Designing a nanobody against a Streptomyces pyridoxal 5'-phosphate synthase

A tryptophan on a glutamate-bearing helix is the landmark of this site on Streptomyces pyridoxal 5'-phosphate synthase. A second helix and a patch of strands complete the surface facing our nanobody. Every structure and outcome here comes from a prediction, and nothing is measured in an assay.

The target: MIDPSSRPQAQSQDQSQAGSRPQAEAETAPAPCPSSEFVQALRGLRVWDPQVSALPLFDPATAPAEPVPLFATWFGEVVAAGEVEPHTMSLATADAEGRPDVRTVMLHDVDARGWHFASHAGSRKGRQLAHRPYASLGFYWPLLGRAVRVRGRVTVEPAEVAHADLHARSTGALAAALVGHQSEVLSSYEELERASEAAWARAERDPDVPVPSWTAYVVEPDEVEFFQGDARRLHVRLNYRREGDGWAKALLWP

The starting nanobody: QVQLQESGGGLVQPGGSLRLSCAASGLTGRPFRKSWYRQAPGKERELVATTSGSSGSTQYADSVKGRFTISRDNAKNTVSLQMNSLKPEDTAVYYCNLIQFGFLDFEEYWGQGTQVTVSS

Structure prediction before any mutation:
């Protein structure tokens, strides 16, 4: 789906990350980048620069019958190539009116059921998924010129799965989950630090403390697409669409 | 890559003093908790002192209260431990620990440790 001469613009982020750095004051108040200067800057950017990216050959005729084994193979290859943060993915959801929303989350696992992640049920994404249990996931791995798109219904897993997921992770994961207030307006950075310190102390003292809002999700795919960029612009779009108990593979126009 | 480097350890006689320092490099976030831990041979690692990123409050293990002081320099991302009136039981490897905000969770970092030996 990706034209190599164009790139996605910005992604919206839903997760609140403490420690956002306030900018120093503006030096001189420069004019915004004018429209023509912005466009010239865009035209100066390259995708898949041969000095950085290596575009492997991908023969879709050799692809397995199911998408998860291919995802696992591609994931291993991009990790071996040194891809930065290959386990982060865009999660697209929709509100009650069908308006799209997107943020970056982390992949927790992939298995025969699908792609697993976790978040708070009370977060904006959690509330949207409760109302409309359908999502898309997007992976982009520019070092090998690869992208993966997953679409499917989202199932909430039993609370025991979410508990096990959280408590198998680091103290930092448990402490961050304990802070609460996901997607709420933050009144001050000092409040975030104080709550975070308290959450850390609680996680250290009681590493089995429950976090009832922590929720495990699986995106059960009905469509998965693998994109491989090609140096001769013969990009491969291999689409898997669920059909009964199996999958239909097709090549799509780039 | 975040790296923590301790310095200031060594051999000292009982009653002496040492100042440990921990310098952080490669931080991508702002630590909200900075601590010193120690581990004596055959024992579990224990918290010695901690300082809060927001309030500046400090906490100390009972065994070191009144003798050790934790301090910080936020501009240099350093944390120090002034150790006075040292006793043989303070002999341990001392570790720097920082906690900062991560991508979706908190990130904990440890130094490699510095040996403090108190013996006559």

Numbering runs sequentially along each chain, without an antibody scheme. The tryptophan is the target's Trp200, flanked by Glu193, Glu197 and Glu204. The binder meets these glutamates with CDR1, CDR2 and framework Tyr37, while CDR3 spans both helices and the strands. Each step makes swaps in the binder and is compared with the parent sequence, the best design so far.

Problem. What does F101Y do in CDR3?

Solution. Computed binding is essentially unchanged, and the parent sequence stays. The binder's Phe101 lies against the target's Tyr189, Leu192, Glu193 and Ser196. Tyrosine keeps Leu192 and Ser196 and hydrogen-bonds to the serine as the binder repositions. The new bond may just offset the lost packing.

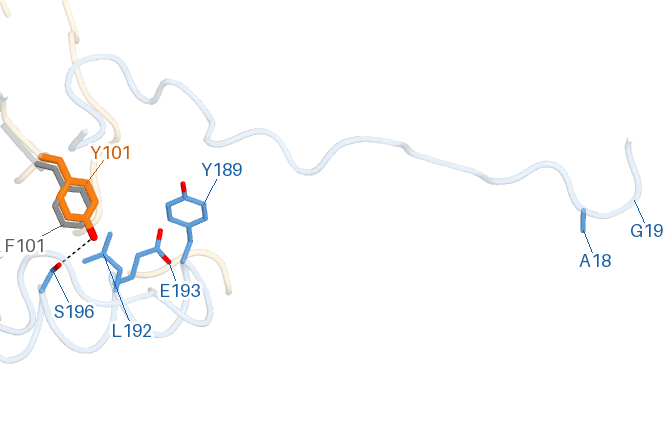
F101Y near the target's Tyr189, Leu192, Glu193 and Ser196, with the old side chain gray, the new one orange and target residues blue. Throughout, dashed lines are the polar contacts of just the one model drawn; the description keeps to bonds found in a majority of the models.

Problem. What follows from G29L/F32Q/I99Y, across CDR1 and CDR3?

Solution. The variant ranks far lower and is dropped. In the parent sequence, Gly29 has no steady partner, Phe32 rests on the target's Glu193, Ser196 and Glu197, and Ile99 touches Trp200. The variant cannot be placed reliably, so lost packing and crowding are only possibilities.

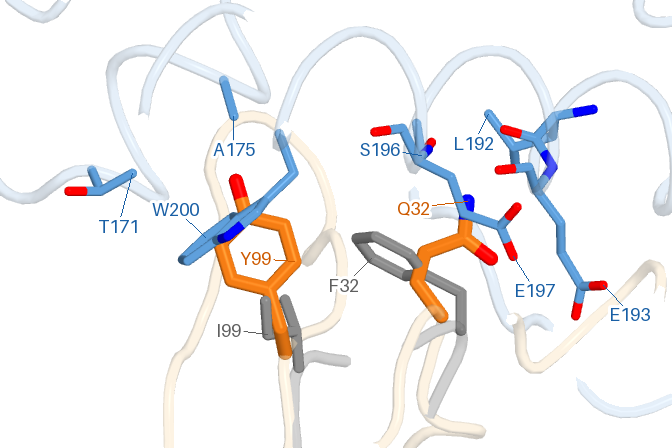
F32Q and I99Y overlaid on the parent's pose, near the target's Glu193, Ser196, Glu197 and Trp200.

Problem. How does G102D, in CDR3, fare?

Solution. It is expected to reduce affinity sharply and is discarded. The binder's Gly102 has no steady target contact, and the variant has no dependable placement, so contacts cannot explain this. Perhaps the loop needs glycine's backbone freedom, or tolerates a charge here poorly.

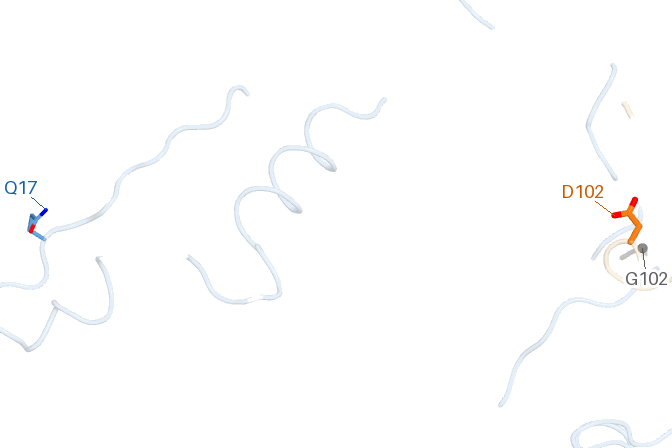
G102D with the target's Gln17.

Problem. What about R30N/R33K/G53A, in CDR1 and CDR2?

Solution. Computed binding goes far down, and the parent sequence stands. The binder's Arg30 forms a salt bridge with the target's Glu193, Arg33 pairs with Glu204 while leaning on Trp200, and Gly53's backbone bonds to Glu197. Disturbing these together plausibly loosens the hold on the acidic helix, but the variant's position is too uncertain to tell.

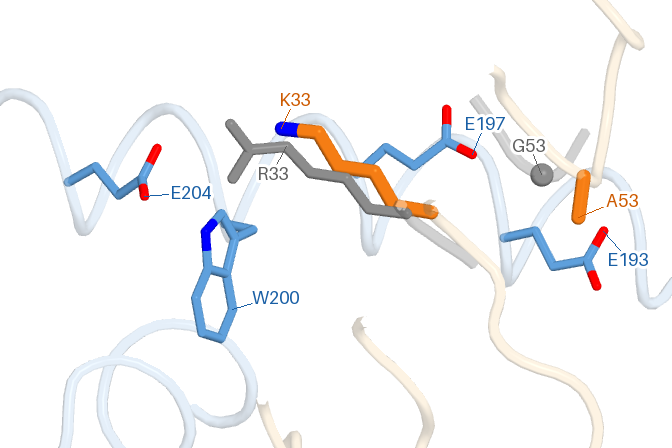
R33K and G53A near the target's Glu193, Glu197, Trp200 and Glu204.

Problem. What happens with L104F in CDR3?

Solution. This swap is expected to enhance affinity, and it enters the parent sequence. The binder's Leu104 touches the target's Val105 and Met106. Phenylalanine also reaches the target's Thr88 and Thr104, taking them over from the binder's Phe103 as the complex readjusts. A broad ring seems to cover these strands better.

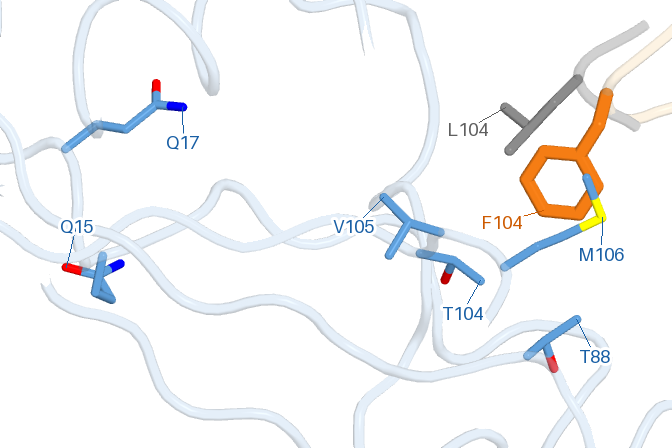
L104F with the target's Thr88, Thr104, Val105 and Met106.

Problem. With Phe104 in the binder, what does F101Y do?

Solution. The ranking holds level, so the swap is left out. Tyrosine again hydrogen-bonds to the target's Ser196 and keeps Leu192, but gives up Glu193, apparently an even trade.

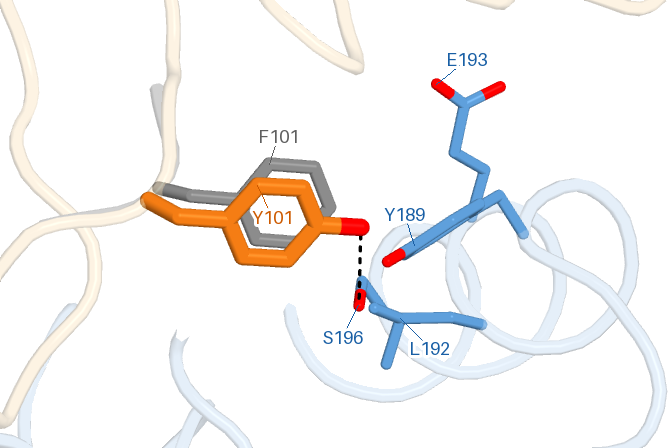
F101Y near the target's Leu192, Glu193 and Ser196.

Problem. How does F32N/I99T compare?

Solution. It ranks far lower and is set aside. Smaller, polar side chains replace the binder's Phe32, against the target's Glu193, Ser196 and Glu197, and Ile99, against Trp200. Lost hydrophobic cover is a reasonable guess, though no trustworthy arrangement emerges to check it.

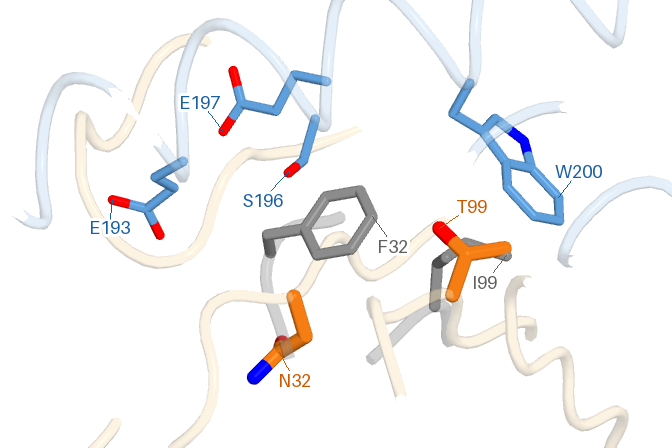
F32N and I99T overlaid on the parent's pose, near the target's Glu193, Ser196, Glu197 and Trp200.

Problem. What does F101W bring?

Solution. Computed binding stays about the same, as does the parent sequence. Tryptophan leaves the target's Glu193, keeps Leu192, reaches Ala176 and Val179, and hydrogen-bonds to Ser196. The binder's Ser54 now also rests against Glu193. Different rings seem to serve about equally at position 101.

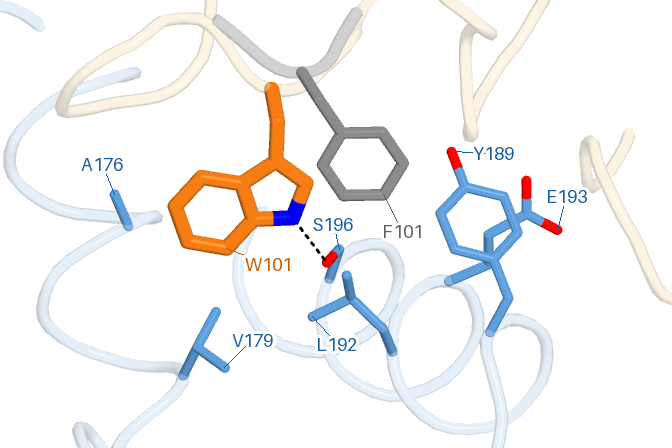
F101W among the target's Ala176, Val179, Leu192, Glu193 and Ser196.

Problem. What comes of S54H/D105G/F106M, in CDR2 and CDR3?

Solution. A large reduction in affinity is expected, and the swaps are dropped. The binder's Phe106 nestles among the target's Gly172, Ala175, Ala176, Val179, Ser196 and Trp200. Methionine keeps the backbone bond to Gly172 but loses Ala176 and Val179, suggesting an underfilled pocket.

The binder's Gly105 gives up aspartate's contact with the target's Ala173, and His54 lacks serine's side-chain bond to Glu193. Binder Arg33 also leaves Trp200, and Tyr37 loses its bond to Glu204. No single swap can be blamed.

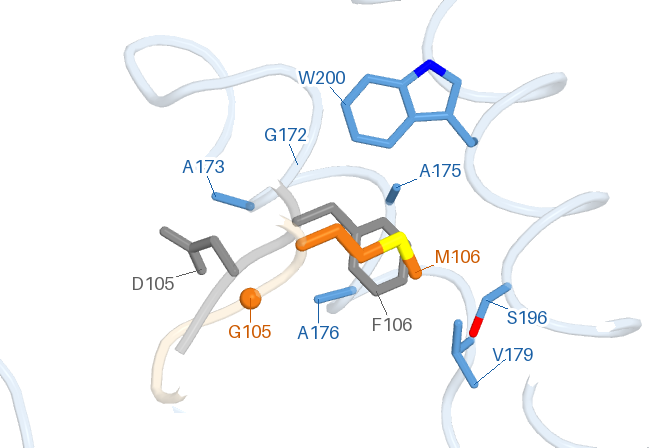
F106M and D105G with the target's Gly172, Ala173, Ala176, Val179 and Trp200.

Problem. Where does S54N/I99P land?

Solution. It ranks lower and is not kept. The binder's Asn54 touches the target's Glu193 without serine's hydrogen bonds, while Pro99 still meets Trp200. Binder Phe32 and Tyr37 gain packing against Trp200 and Glu204 respectively, seemingly too little to offset the lost bonds or proline's backbone constraint.

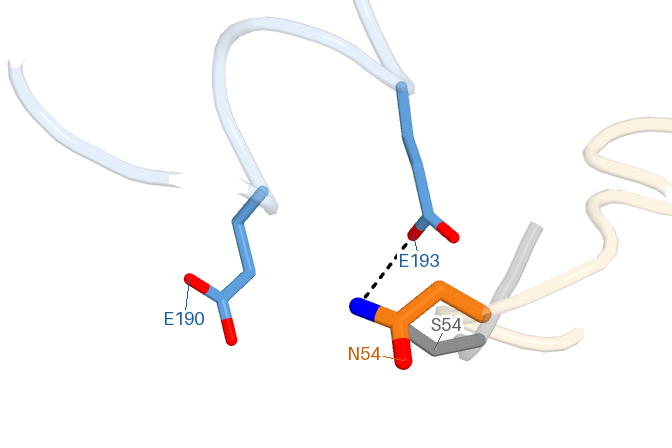
S54N near the target's Glu190 and Glu193.

Problem. What does I99V/D105E do in CDR3?

Solution. Computed binding goes up, and both swaps join the parent sequence. The binder's Val99 still touches the target's Trp200, and Tyr37 gains packing against Glu204. Binder Glu105, longer than aspartate, keeps the target's Ala173 and reaches Arg169 for a salt bridge. That reach may help, but neither swap is tested alone.

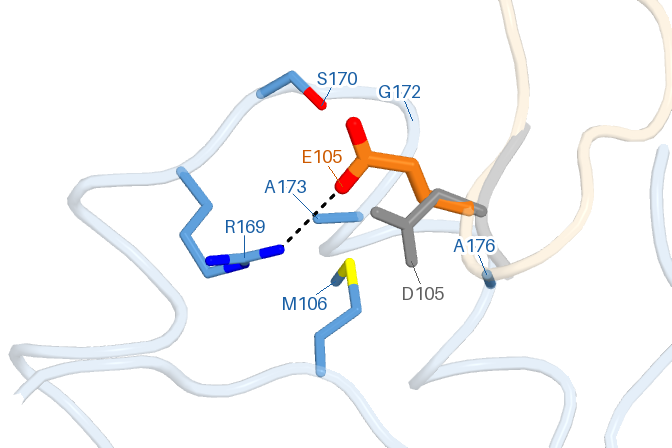
D105E near the target's Arg169, Ser170 and Ala173.

Problem. How does F104I/E108W fare in CDR3?

Solution. Computed binding goes down steeply, so the parent sequence remains. The binder's Ile104 loses the target's Thr88 and Thr104, although binder Phe103 picks up the latter. Binder Trp108 keeps glutamate's contact with the target's Trp200 and adds Ser170 and Gly172. Thinner strand coverage could be the cost, as could the added bulk or lost charge at 108.

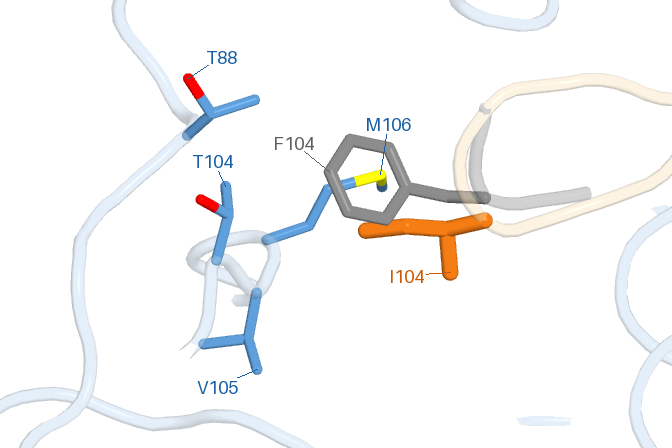
F104I with the target's Thr88, Thr104, Val105 and Met106.

Problem. And G53E/F104L?

Solution. The pair is expected to reduce affinity and is dropped. The binder's Leu104 retreats to the target's Val105 and Met106, consistent with the earlier preference for phenylalanine. Binder Glu53 only grazes the target's Glu193 and Glu197, and like charges may repel there.

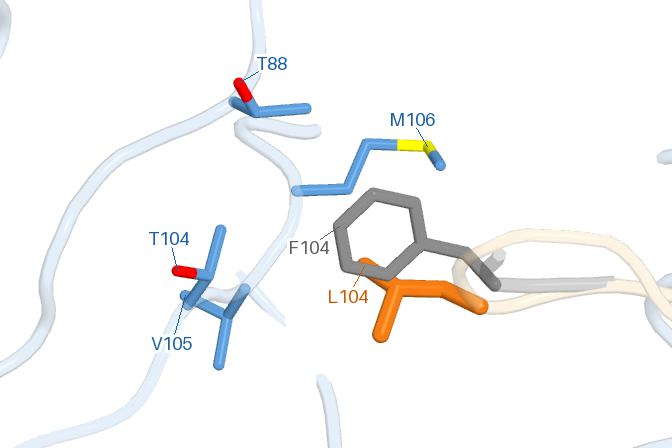
F104L with the target's Thr88, Thr104, Val105 and Met106.

Problem. What follows from F32Y/V99I/E105S?

Solution. The variant ranks far lower and is discarded. Binder position 32 gains a hydroxyl beside the target's Glu193 and Glu197, position 99 regains isoleucine at Trp200, and position 105 loses the charge that pairs with Arg169. With no credible placement for the variant, the cause stays open.

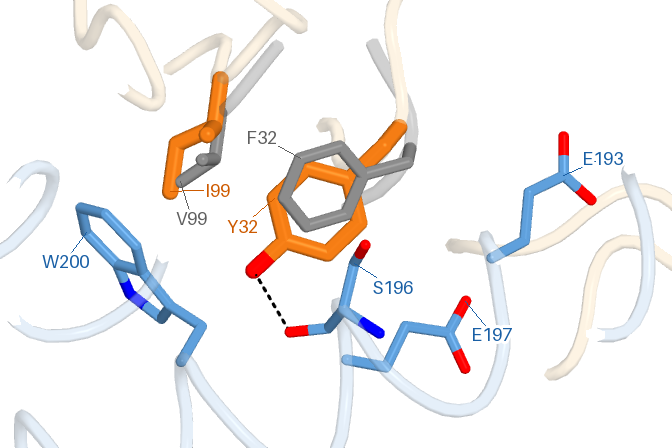
F32Y and V99I near the target's Glu193, Ser196, Glu197 and Trp200.

Problem. What does F32L/F101Y/E107P do?

Solution. It ranks higher and becomes the parent sequence. The binder's Leu32 trades the target's Glu193 for Trp200, keeping Ser196 and Glu197. Binder Ser54 moves its side-chain bond from Glu193 to Glu197 and adds a backbone bond there. Tyr101 retains only the target's Ser196, and Pro107 has no steady partner but may stiffen CDR3. F101Y alone is neutral in earlier steps, hinting at the other swaps without separating them.

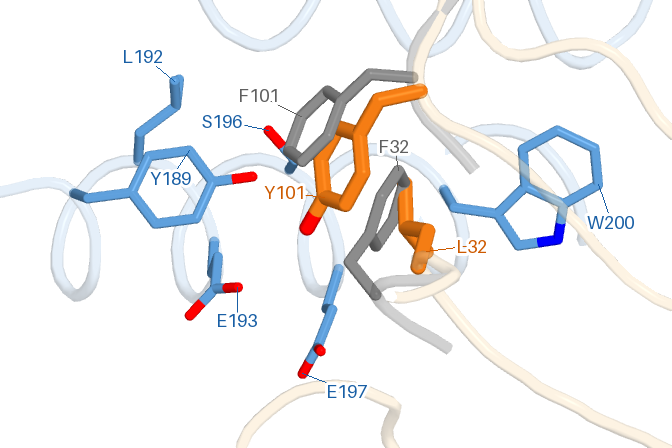
F32L and F101Y near the target's Glu193, Ser196, Glu197 and Trp200.

Problem. What happens with Y101R/F106N in CDR3?

Solution. Computed binding goes far down, and the parent sequence stays. The binder loses one ring against the target's Ser196 and another among Ala175, Ala176, Val179 and Trp200. Asparagine probably suits that nonpolar pocket poorly, but the variant cannot be positioned with confidence, and arginine may contribute.

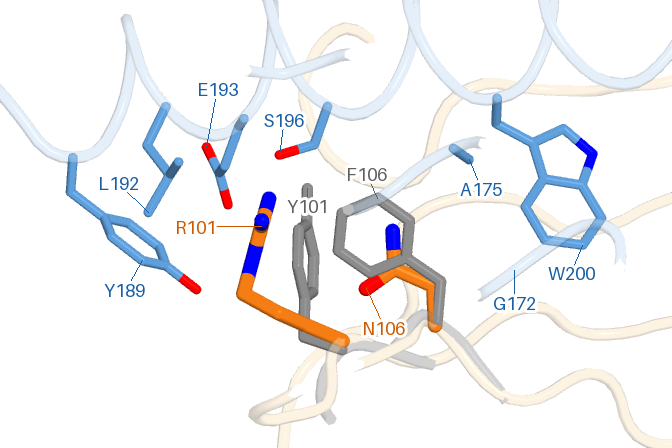
F106N and Y101R overlaid on the parent's pose, near the target's Gly172, Ala175, Ser196 and Trp200.

The best design carries F32L/I99V/F101Y/L104F/D105E/E107P. It ranks far higher than the start, with a moderately confident predicted interface.

Its sequence: QVQLQESGGGLVQPGGSLRLSCAASGLTGRPLRKSWYRQAPGKERELVATTSGSSGSTQYADSVKGRFTISRDNAKNTVSLQMNSLKPEDTAVYYCNLVQYGFFEFPEYWGQGTQVTVSS

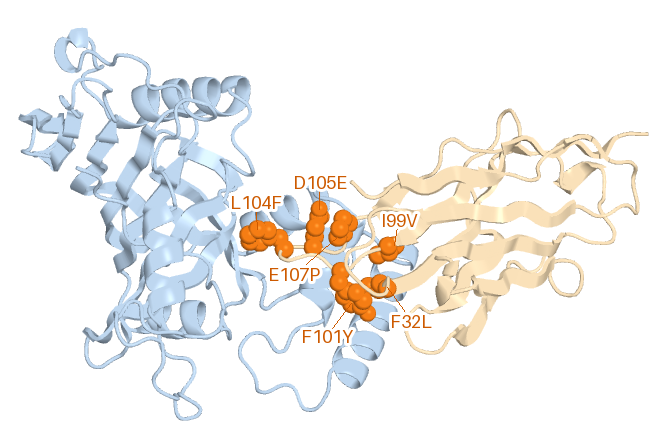
The final complex, with the target pale blue, the binder pale orange and the changed side chains as orange spheres.

What does this target want? The predictions favor phenylalanine at binder position 104, covering the target's strands, the one gain isolated by a single swap. They also favor keeping the binder's Phe106 between the helices, its backbone bonded to the target's Gly172, with Leu32 and Val99 against Trp200, though this evidence comes from combined swaps.

Along the acidic helix, the favored design pairs binder Arg30 with Glu193, Arg33 and Tyr37 with Glu204, and Ser52, Gly53 and Ser54 with Glu197. The binder's Glu105 finds a polar partner, in the final model the target's Ser170 rather than Arg169. Position 101 accepts any of the aromatic rings tried.

The predictions argue against aspartate at binder position 102 and aliphatic replacements for Phe104. Less certainly, they discourage polar side chains at 32, replacing the ring at 106, and disturbing the arginines and small CDR2 residues that face the glutamates.